A helical minibinder against a DUF402 protein

The starting design is a 70-residue helical minibinder that lays its second and third helices against a mostly helical face of a DUF402 domain-containing protein from Actinomycetes. All structures and binding changes here come from computation, and none has been observed experimentally.

The target: MTAHAEAIHPPKTETFDVTNRTNTDPKGIAREVEEYRVEPFGLYLARPAPGRAQFHYLESWLLPGLGLRLTDFWFRPGHERDQDFYLDVVSVERDGGTWRTTDWYLDLVVREGERVEVVDTDELLAAAAAGLLAPAEAERALEITYATVEGLAAHGYRVDRWLSTHDIHLTWRRR

The starting binder: MSEKEKEAEVRLEIAIKSKNPKMILKAAKFFLRLAAESKDPKEKKRFLKAARILLKALEEEFKKERKKKQ

The two are predicted to dock like this:
């Protein structure tokens, strides 16, 4: 048991309604999405982030086959961080024009060409201990995380080079 | 120390000494499964601690590989 066991929430979910152009966050707040693009390998979204102190816009790719959500946060002046991409380890379910992610606690921070950092492994372990994740889900989250670390390391920590080995080619508004 | 606990310590040591990321990850998943299956809170805590040690060792192996390549 860790000191954080009582603070661990159930896995957070988000909903992505392509038809109605909304993204509903874990608190149930619907945000308007400026652009969705559906590809065979995943889902792109671009939207404002109103009410956030550190960033004002985001672009994400949901990649179900890799178990990841890749996000480029557009930081406000003075809030820049030493990161290029934020990666959430997720499961992705799709029902028609609605996609849903379940966040499996682990995240990765990528600095292009330099490094990847895994964060929140203690949260994953605490959630598994509390029964908030099934054993198979926790094992899958670890597999996704460290396959991602290995893949990035093998390709100079360049996301585009790594994803090319999966025949995935992402486009971004700001990249 | 029980036979199960002795076997667990050996598996932990072998994985760490291997310095092989795939073997370390496999061991971490093994301990995670043991913790999930354990009904004894103290045993569960020990297996989770082993998983944490292995995941930290895994991250250190990736840092060493990155440093040597640079």
């Amino acid at each position: 048991m860790t000191a954080h066991a009582e603070a661990i929430h159930p896995p957070k979910t988000e909903t992505f309604d392509v038809t109605n152009r909304t993204n509903t966050d874990p608190k149930g707040i619907a945000r308007e999405v400026e652009e969705y693009r559906v590809e065979p390998f995943g889902l792109y979204l671009a939207r404002p982030a109103p009410g956030r102190a550190q960033f004002h816009y985001l672009e994400s790719w949901l990649l179900p086959g890799l178990g990841l959500r890749l996000t480029d946060f557009w930081f406000r002046p003075g809030h820049e961080r030493d990161q290029d991409f934020y990666l959430d380890v997720v499961s992705v379910e799709r029902d028609g024009g609605t996609w849903r992610t379940t966040d499996w606690y682990l995240d990765l921070v990528v600095r292009e060409g330099e490094r990847v950092e895994v964060v929140d492994t203690d949260e994953l372990l605490a959630a598994a201990a509390a029964g908030l994740l099934a054993p198979a889900e926790a094992e899958r989250a670890l597999e996704i995380t460290y396959a991602t670390v290995e893949g990035l390391a093998a390709h100079g920590y360049r996301v585009d080079r790594w994803l090319s080995t999966h025949d995935i080619h992402l486009t971004w508004r700001r990249r | 120390m029980s036979e199960k606990e002795k076997e667990a310590e050996v598996r932990l040591e072998i994985a760490i000494k291997s310095k092989n990321p795939k073997m370390i990850l496999k061991a971490a998943k093994f301990f995670l499964r043991l913790a999930a299956e354990s009904k004894d809170p103290k045993e569960k805590k020990r297996f989770l601690k082993a998983a944490r040690i292995l995941l930290k060792a895994l991250e250190e192996e990736f840092k060493k590989e990155r440093k040597k390549k640079q």

Residues numbered above 100 belong to the target, the rest to the binder. From helix 2, L25 rests on Y146, L32 on A138 and A36 on P135, while K29 and R33 form salt bridges with E143 and E139. From helix 3, L48 meets A129, R52 pairs with D122, and L55 lies against L125, L142 and Y146. L58, E59 and F62 also gather around Y146, and R66 reaches R115 and Y157. Each mutant is made from, and compared with, the best design so far, the baseline.

K29Y is predicted to weaken binding greatly. The helix 2 lysine lies along the target's E139 and E143 and pairs with the latter, which a neutral ring cannot do. The mutant cannot be placed reliably, so blaming the lost charge is an inference.

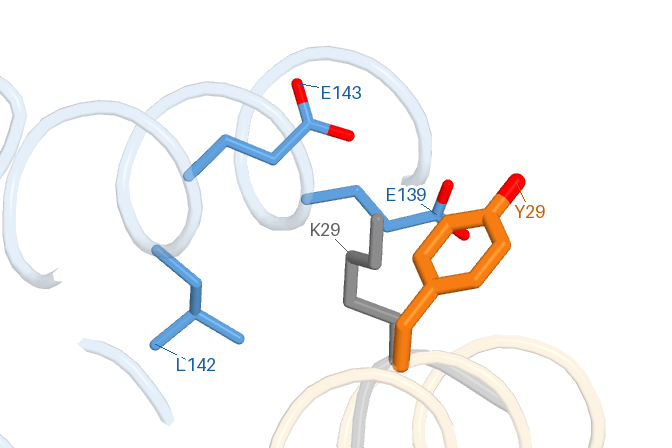
K29Y laid onto the baseline's pose near E139, L142 and E143, with the old side chain gray, the new one orange and target residues blue. These views use one predicted model apiece and draw its polar contacts as dashes; a bond that most other predictions lack is treated as absent in the text.

With L25I, predicted binding is weaker. Isoleucine still touches the target's Y146, and P21, F62 and R66 gain contacts, but L58 leaves Y146 and L32 leaves A138. Branching close to the backbone may shift how the helices sit.

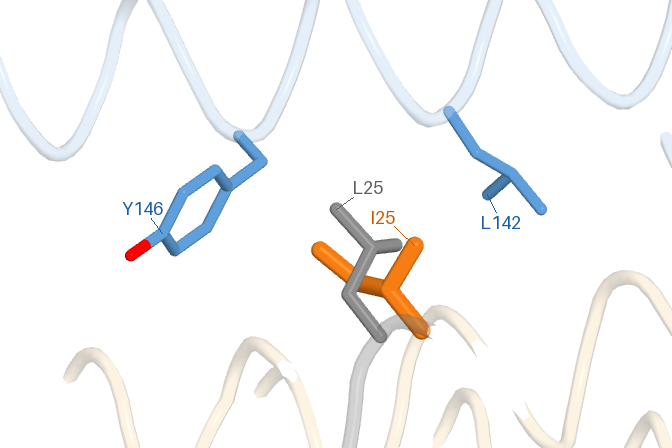
L25I beside the target's L142 and Y146.

The combination K29W, R33Q, F62S and K69Y scores far below the baseline. It yields no dependable pose. Both salt-bridging charges on helix 2 are gone, as is the ring that covers the target's Y146, V149 and E150, whereas K69 only grazes A153 to begin with. The damage cannot be apportioned.

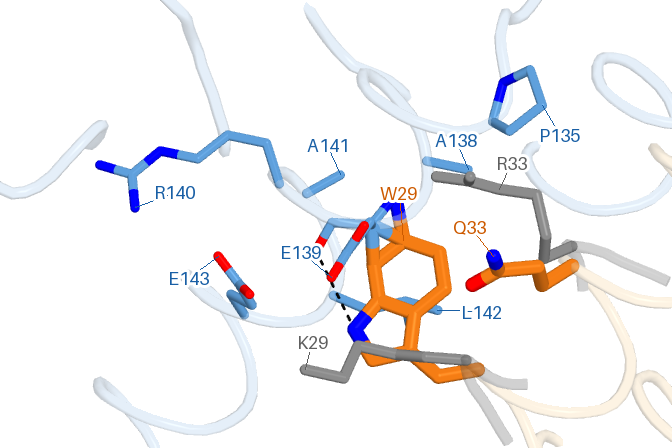
K29W and R33Q with the target's P135, E139, L142 and E143.

For L25A, L48H, E59R and R66A together, the predicted effect is negative. Two leucines that meet the target's Y146 and A129 become smaller or more polar, the glutamate that hydrogen-bonds to Y146 reverses charge, and the arginine by Y157 is cut short. The placement is uncertain, and no single cause stands out.

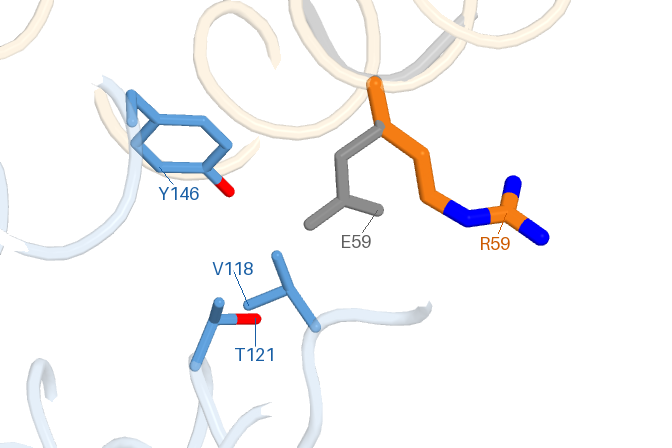
E59R laid onto the baseline's pose near the target's V118, T121 and Y146.

A mutant carrying R33K, L48I, L58F and K69R is expected to be a much weaker binder. Each substitution keeps its chemical class but alters reach or shape, in three cases at a contact with the target's E139, A129 or Y146. Conservative changes can add up to a poor fit, though there is no trustworthy structure to show where.

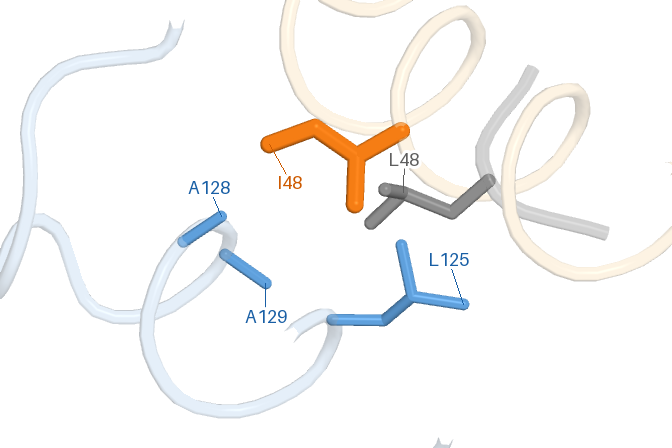
L48I near the target's L125, A128 and A129.

L25W makes predicted binding much weaker. The leucine sits against the target's Y146, and tryptophan's double ring may be too large for that space. With the pose unresolved, crowding remains a guess.

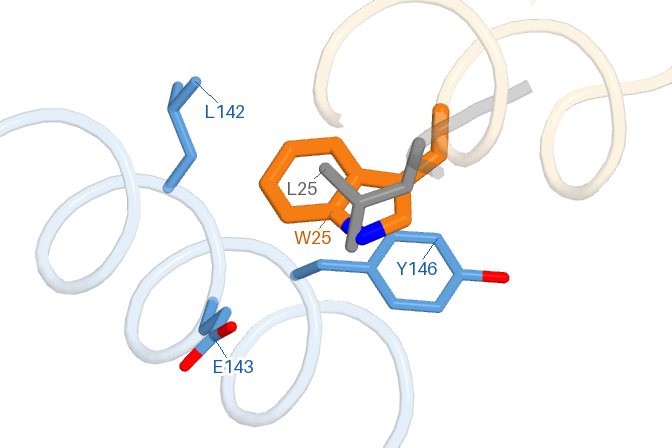
L25W with the target's L142, E143 and Y146.

Together, L25Q, L58V, F62W and R66K score below the baseline. Three hydrophobic neighbors of the target's Y146 change at once, becoming polar, shorter and bulkier respectively, while position 66 stays positive. Disturbed packing around the tyrosine is plausible, but the model settles on no clear arrangement.

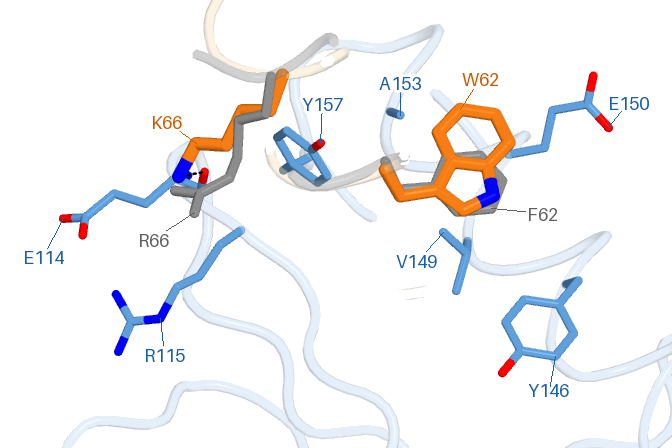
F62W and R66K near the target's R115, Y146, V149, E150 and Y157.

R33A is predicted to weaken binding. The helix 2 arginine leans on the target's P135 and pairs with E139, whereas alanine only brushes E139. L32 picks up L142, apparently too little to make up for the lost packing and salt bridge.

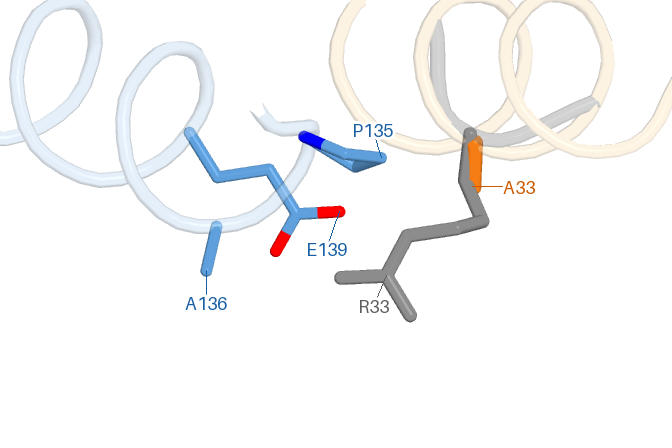
R33A beside the target's P135, A136 and E139.

The predicted effect of K29L is negative. Leucine suits a helix and keeps a hydrocarbon chain, but offers no charge to the target's E139 and E143. Its pose is unreliable, yet alongside the tyrosine result it suggests that this acidic patch prefers a positive partner.

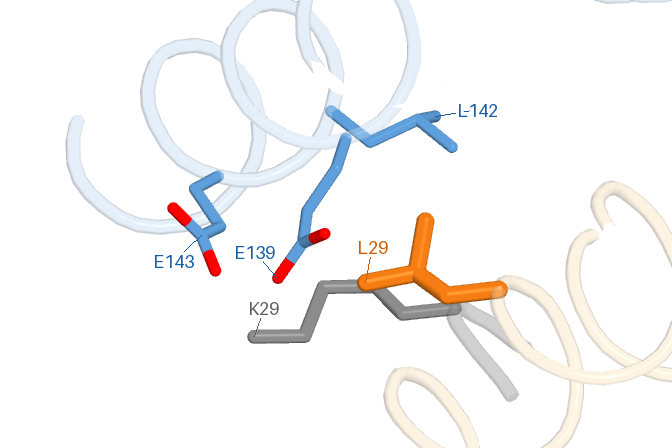
K29L near the target's E139, L142 and E143.

K22R leaves predicted binding about the same. Either side chain only skims the target's E150 from the start of helix 2, so little seems to depend on the choice. Elsewhere, Q70 gains a hydrogen bond to the backbone of E114 and L32 loses A138. The lysine stays.

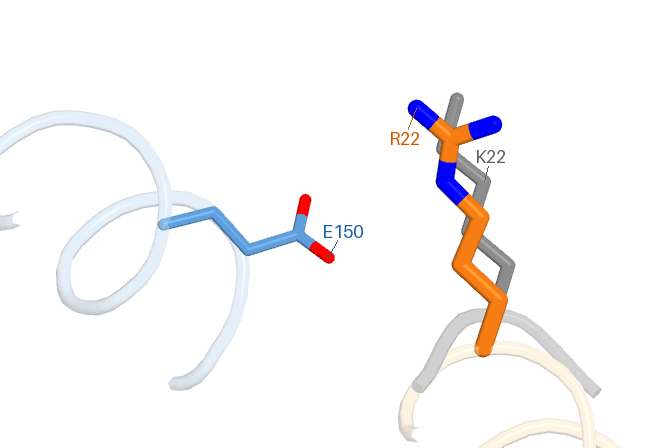
K22R and the target's E150.

E59Y is expected to be a far weaker binder. The helix 3 glutamate both lies against the target's Y146 and hydrogen-bonds to it. A tyrosine is bulkier and would put its polar group somewhere else, probably spoiling that pairing, although no firm pose confirms this.

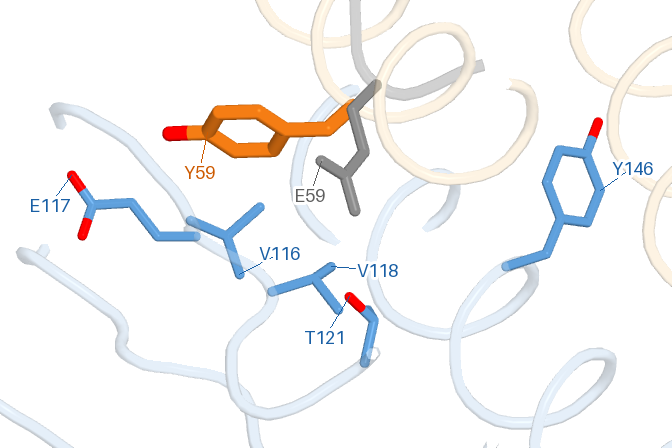
E59Y with the target's V116, V118, T121 and Y146.

With R66A alone, predicted binding is much stronger. Near the end of helix 3, the arginine lies against the target's Y157 and R115, a like charge. Alanine keeps Y157 and adds A153, so it may relieve repulsion and let the helix settle closer. E59 gains V118, while the contacts of L25 with Y146, A36 with P135 and R52 with L125 fade. The same substitution appeared in an earlier unfavorable combination, where its companions presumably masked the benefit. This mutant becomes the baseline.

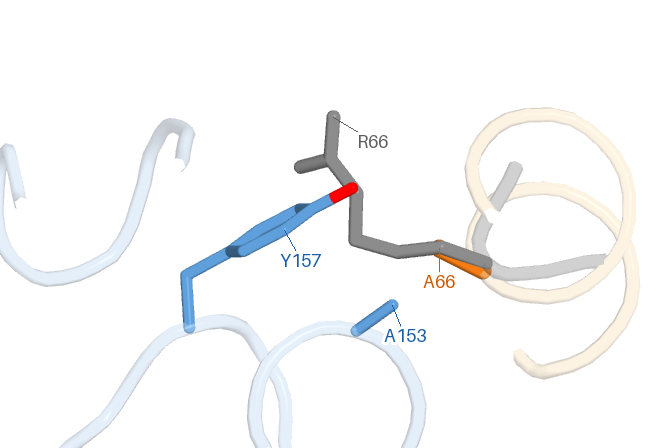
R66A by the target's A153 and Y157, with the old binder laid onto the new pose.

L55F scores far below the new baseline. In the middle of helix 3, leucine meets the target's L142 and Y146. Phenylalanine keeps L142 but leaves Y146 for T121, L124 and L125, and the binder's L32 trades A138 for L142. The ring finds more neighbors, yet seems to fit worse than a leucine that reaches the tyrosine.

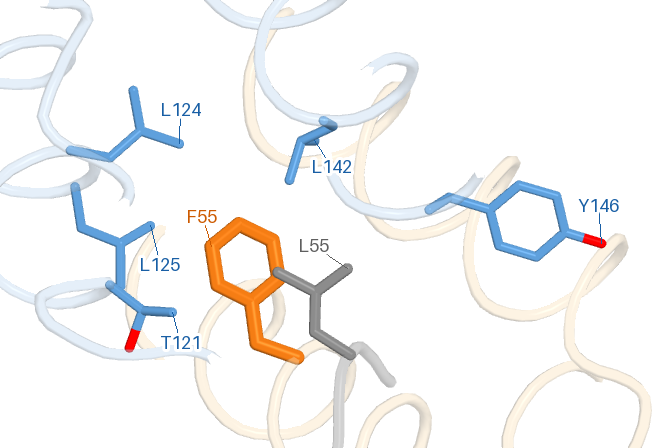
L55F among the target's T121, L124, L125, L142 and Y146.

Combining L32R, R33H, L48K and E59M is predicted to weaken binding sharply. L32 and L48 cover a nonpolar patch of the target around L125, A128 and A129, a poor home for two positive charges. Histidine is unlikely to keep the salt bridge to E139, and methionine is a poor hydrogen-bond partner for Y146. Any of these could contribute, and no credible pose separates them.

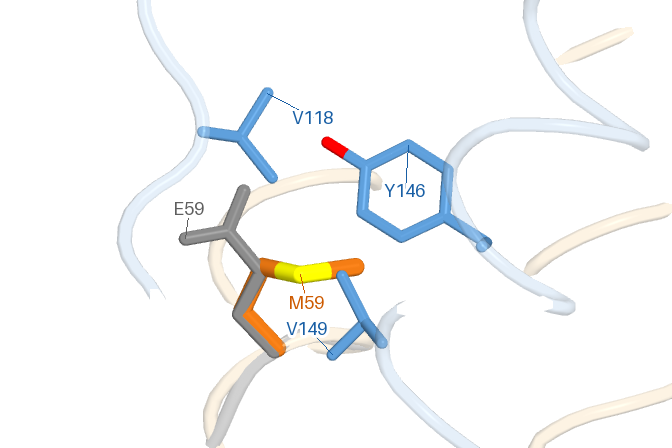
E59M laid onto the baseline's pose near the target's V118, Y146 and V149.

M23I gives weaker predicted binding. Neither side chain at this helix 2 position keeps a consistent hold on the target, and the only contact lost is a distant one, between the binder's K44 and the target's A129. The contacts do not really explain the result.

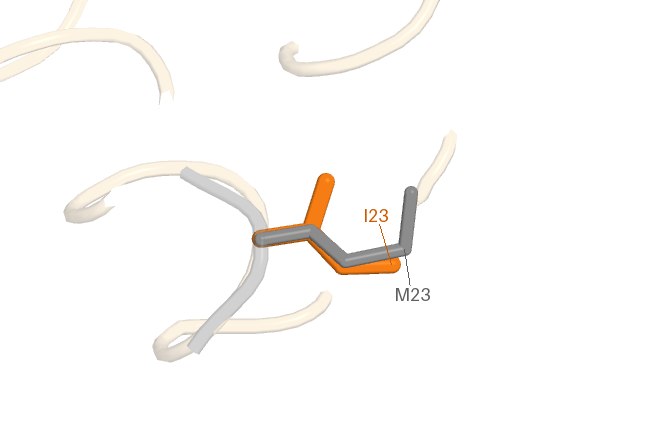
M23I, with no target residue close enough to be drawn.

For L32I, A51G, L55I and A66L, the predicted effect is strongly negative. I32 keeps the target's L125 but exchanges A128 and A138 for L142, and G51 all but lets go of L125. I55 leaves Y146 for T121 and L125, and L66 keeps Y157 without A153. Glycine may also loosen the helix. The departure from Y146 echoes L55F, but cannot be singled out here.

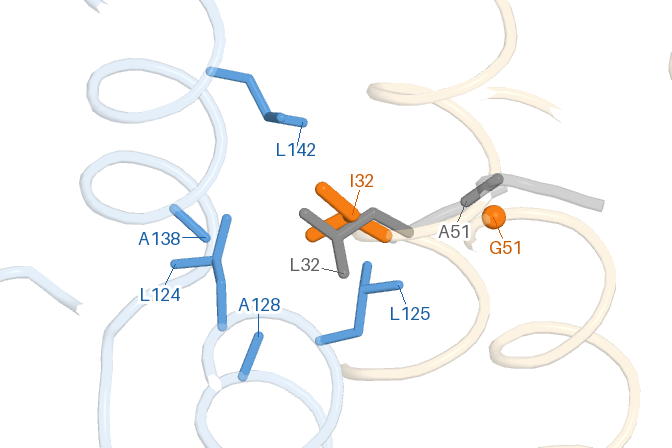
L32I and A51G near the target's L125, A128, A138 and L142.

K63A scores about level with the baseline. Lysine and alanine alike make only glancing contact with the target's Y157, so this helix 3 side chain seems to contribute little. The substitution is not kept.

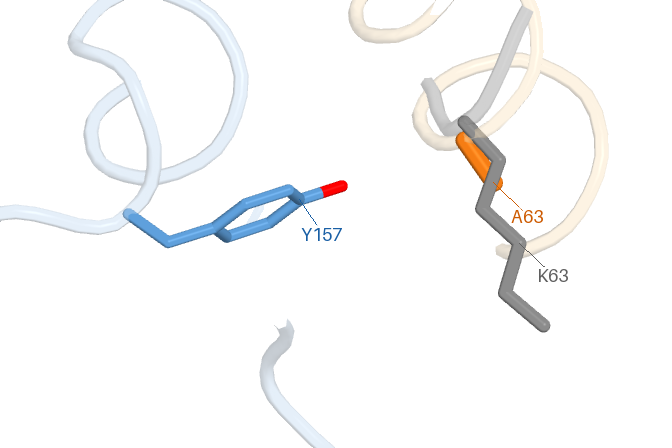
K63A and the target's Y157.

L25F, A36M, L48V and R52K together are predicted to strengthen binding greatly. Where L25 only grazes the target's L142 and Y146, F25 sits against both and against E143. M36 reaches A128 and P135, across a gap alanine scarcely fills. V48 keeps L125 but gives up A129, and K52 preserves the D122 salt bridge while adding L125. R33 regains P135, and L32 loses A138. Fuller packing along helix 2 is an attractive explanation, but none of the four is tested alone. All are carried forward.

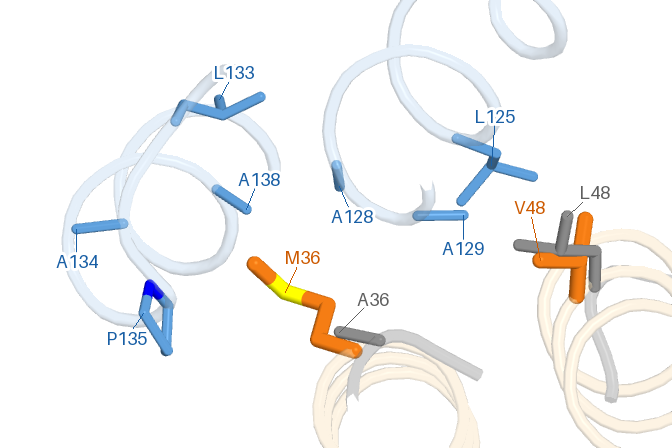
A36M and L48V near the target's L125, A128, A129 and P135.

That mutant is the best design of the run. It differs from the start by L25F, A36M, L48V, R52K and R66A, has a confidently modelled interface, and is expected to bind much more strongly.

The final binder: MSEKEKEAEVRLEIAIKSKNPKMIFKAAKFFLRLAMESKDPKEKKRFVKAAKILLKALEEEFKKEAKKKQ

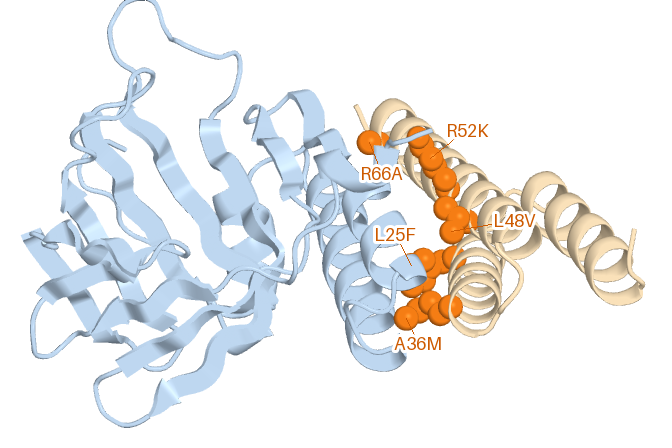
The final complex, with the target pale blue, the binder pale orange and the side chains that differ from the start as orange spheres.

The predictions favor a binder that surrounds the target's Y146 and covers the nonpolar surface running through L142 and L125. The binder's F25, L55, L58 and F62 supply the hydrophobic cover for the tyrosine, and E59 supplies its hydrogen bond. Shape appears to matter as much as greasiness: leucine is preferred to phenylalanine at 55, and at 25 isoleucine and tryptophan fare poorly, while phenylalanine belongs to the best combination. L32, M36 and V48 extend the nonpolar contact over L125, A128 and P135, though the evidence for them comes only from grouped substitutions.

Around that core, the predictions favor positive side chains facing the target's acids, with K29 at E143, R33 at E139 and K52 at D122, and a small residue at 66 against A153 and Y157. Positions 22 and 63 tolerate the changes tried. What they argue against is removing the charge at 29 or 33, putting a bulky ring at 55 or 59, keeping an arginine beside the target's R115, and assuming that a residue off the interface, such as M23, is free to change.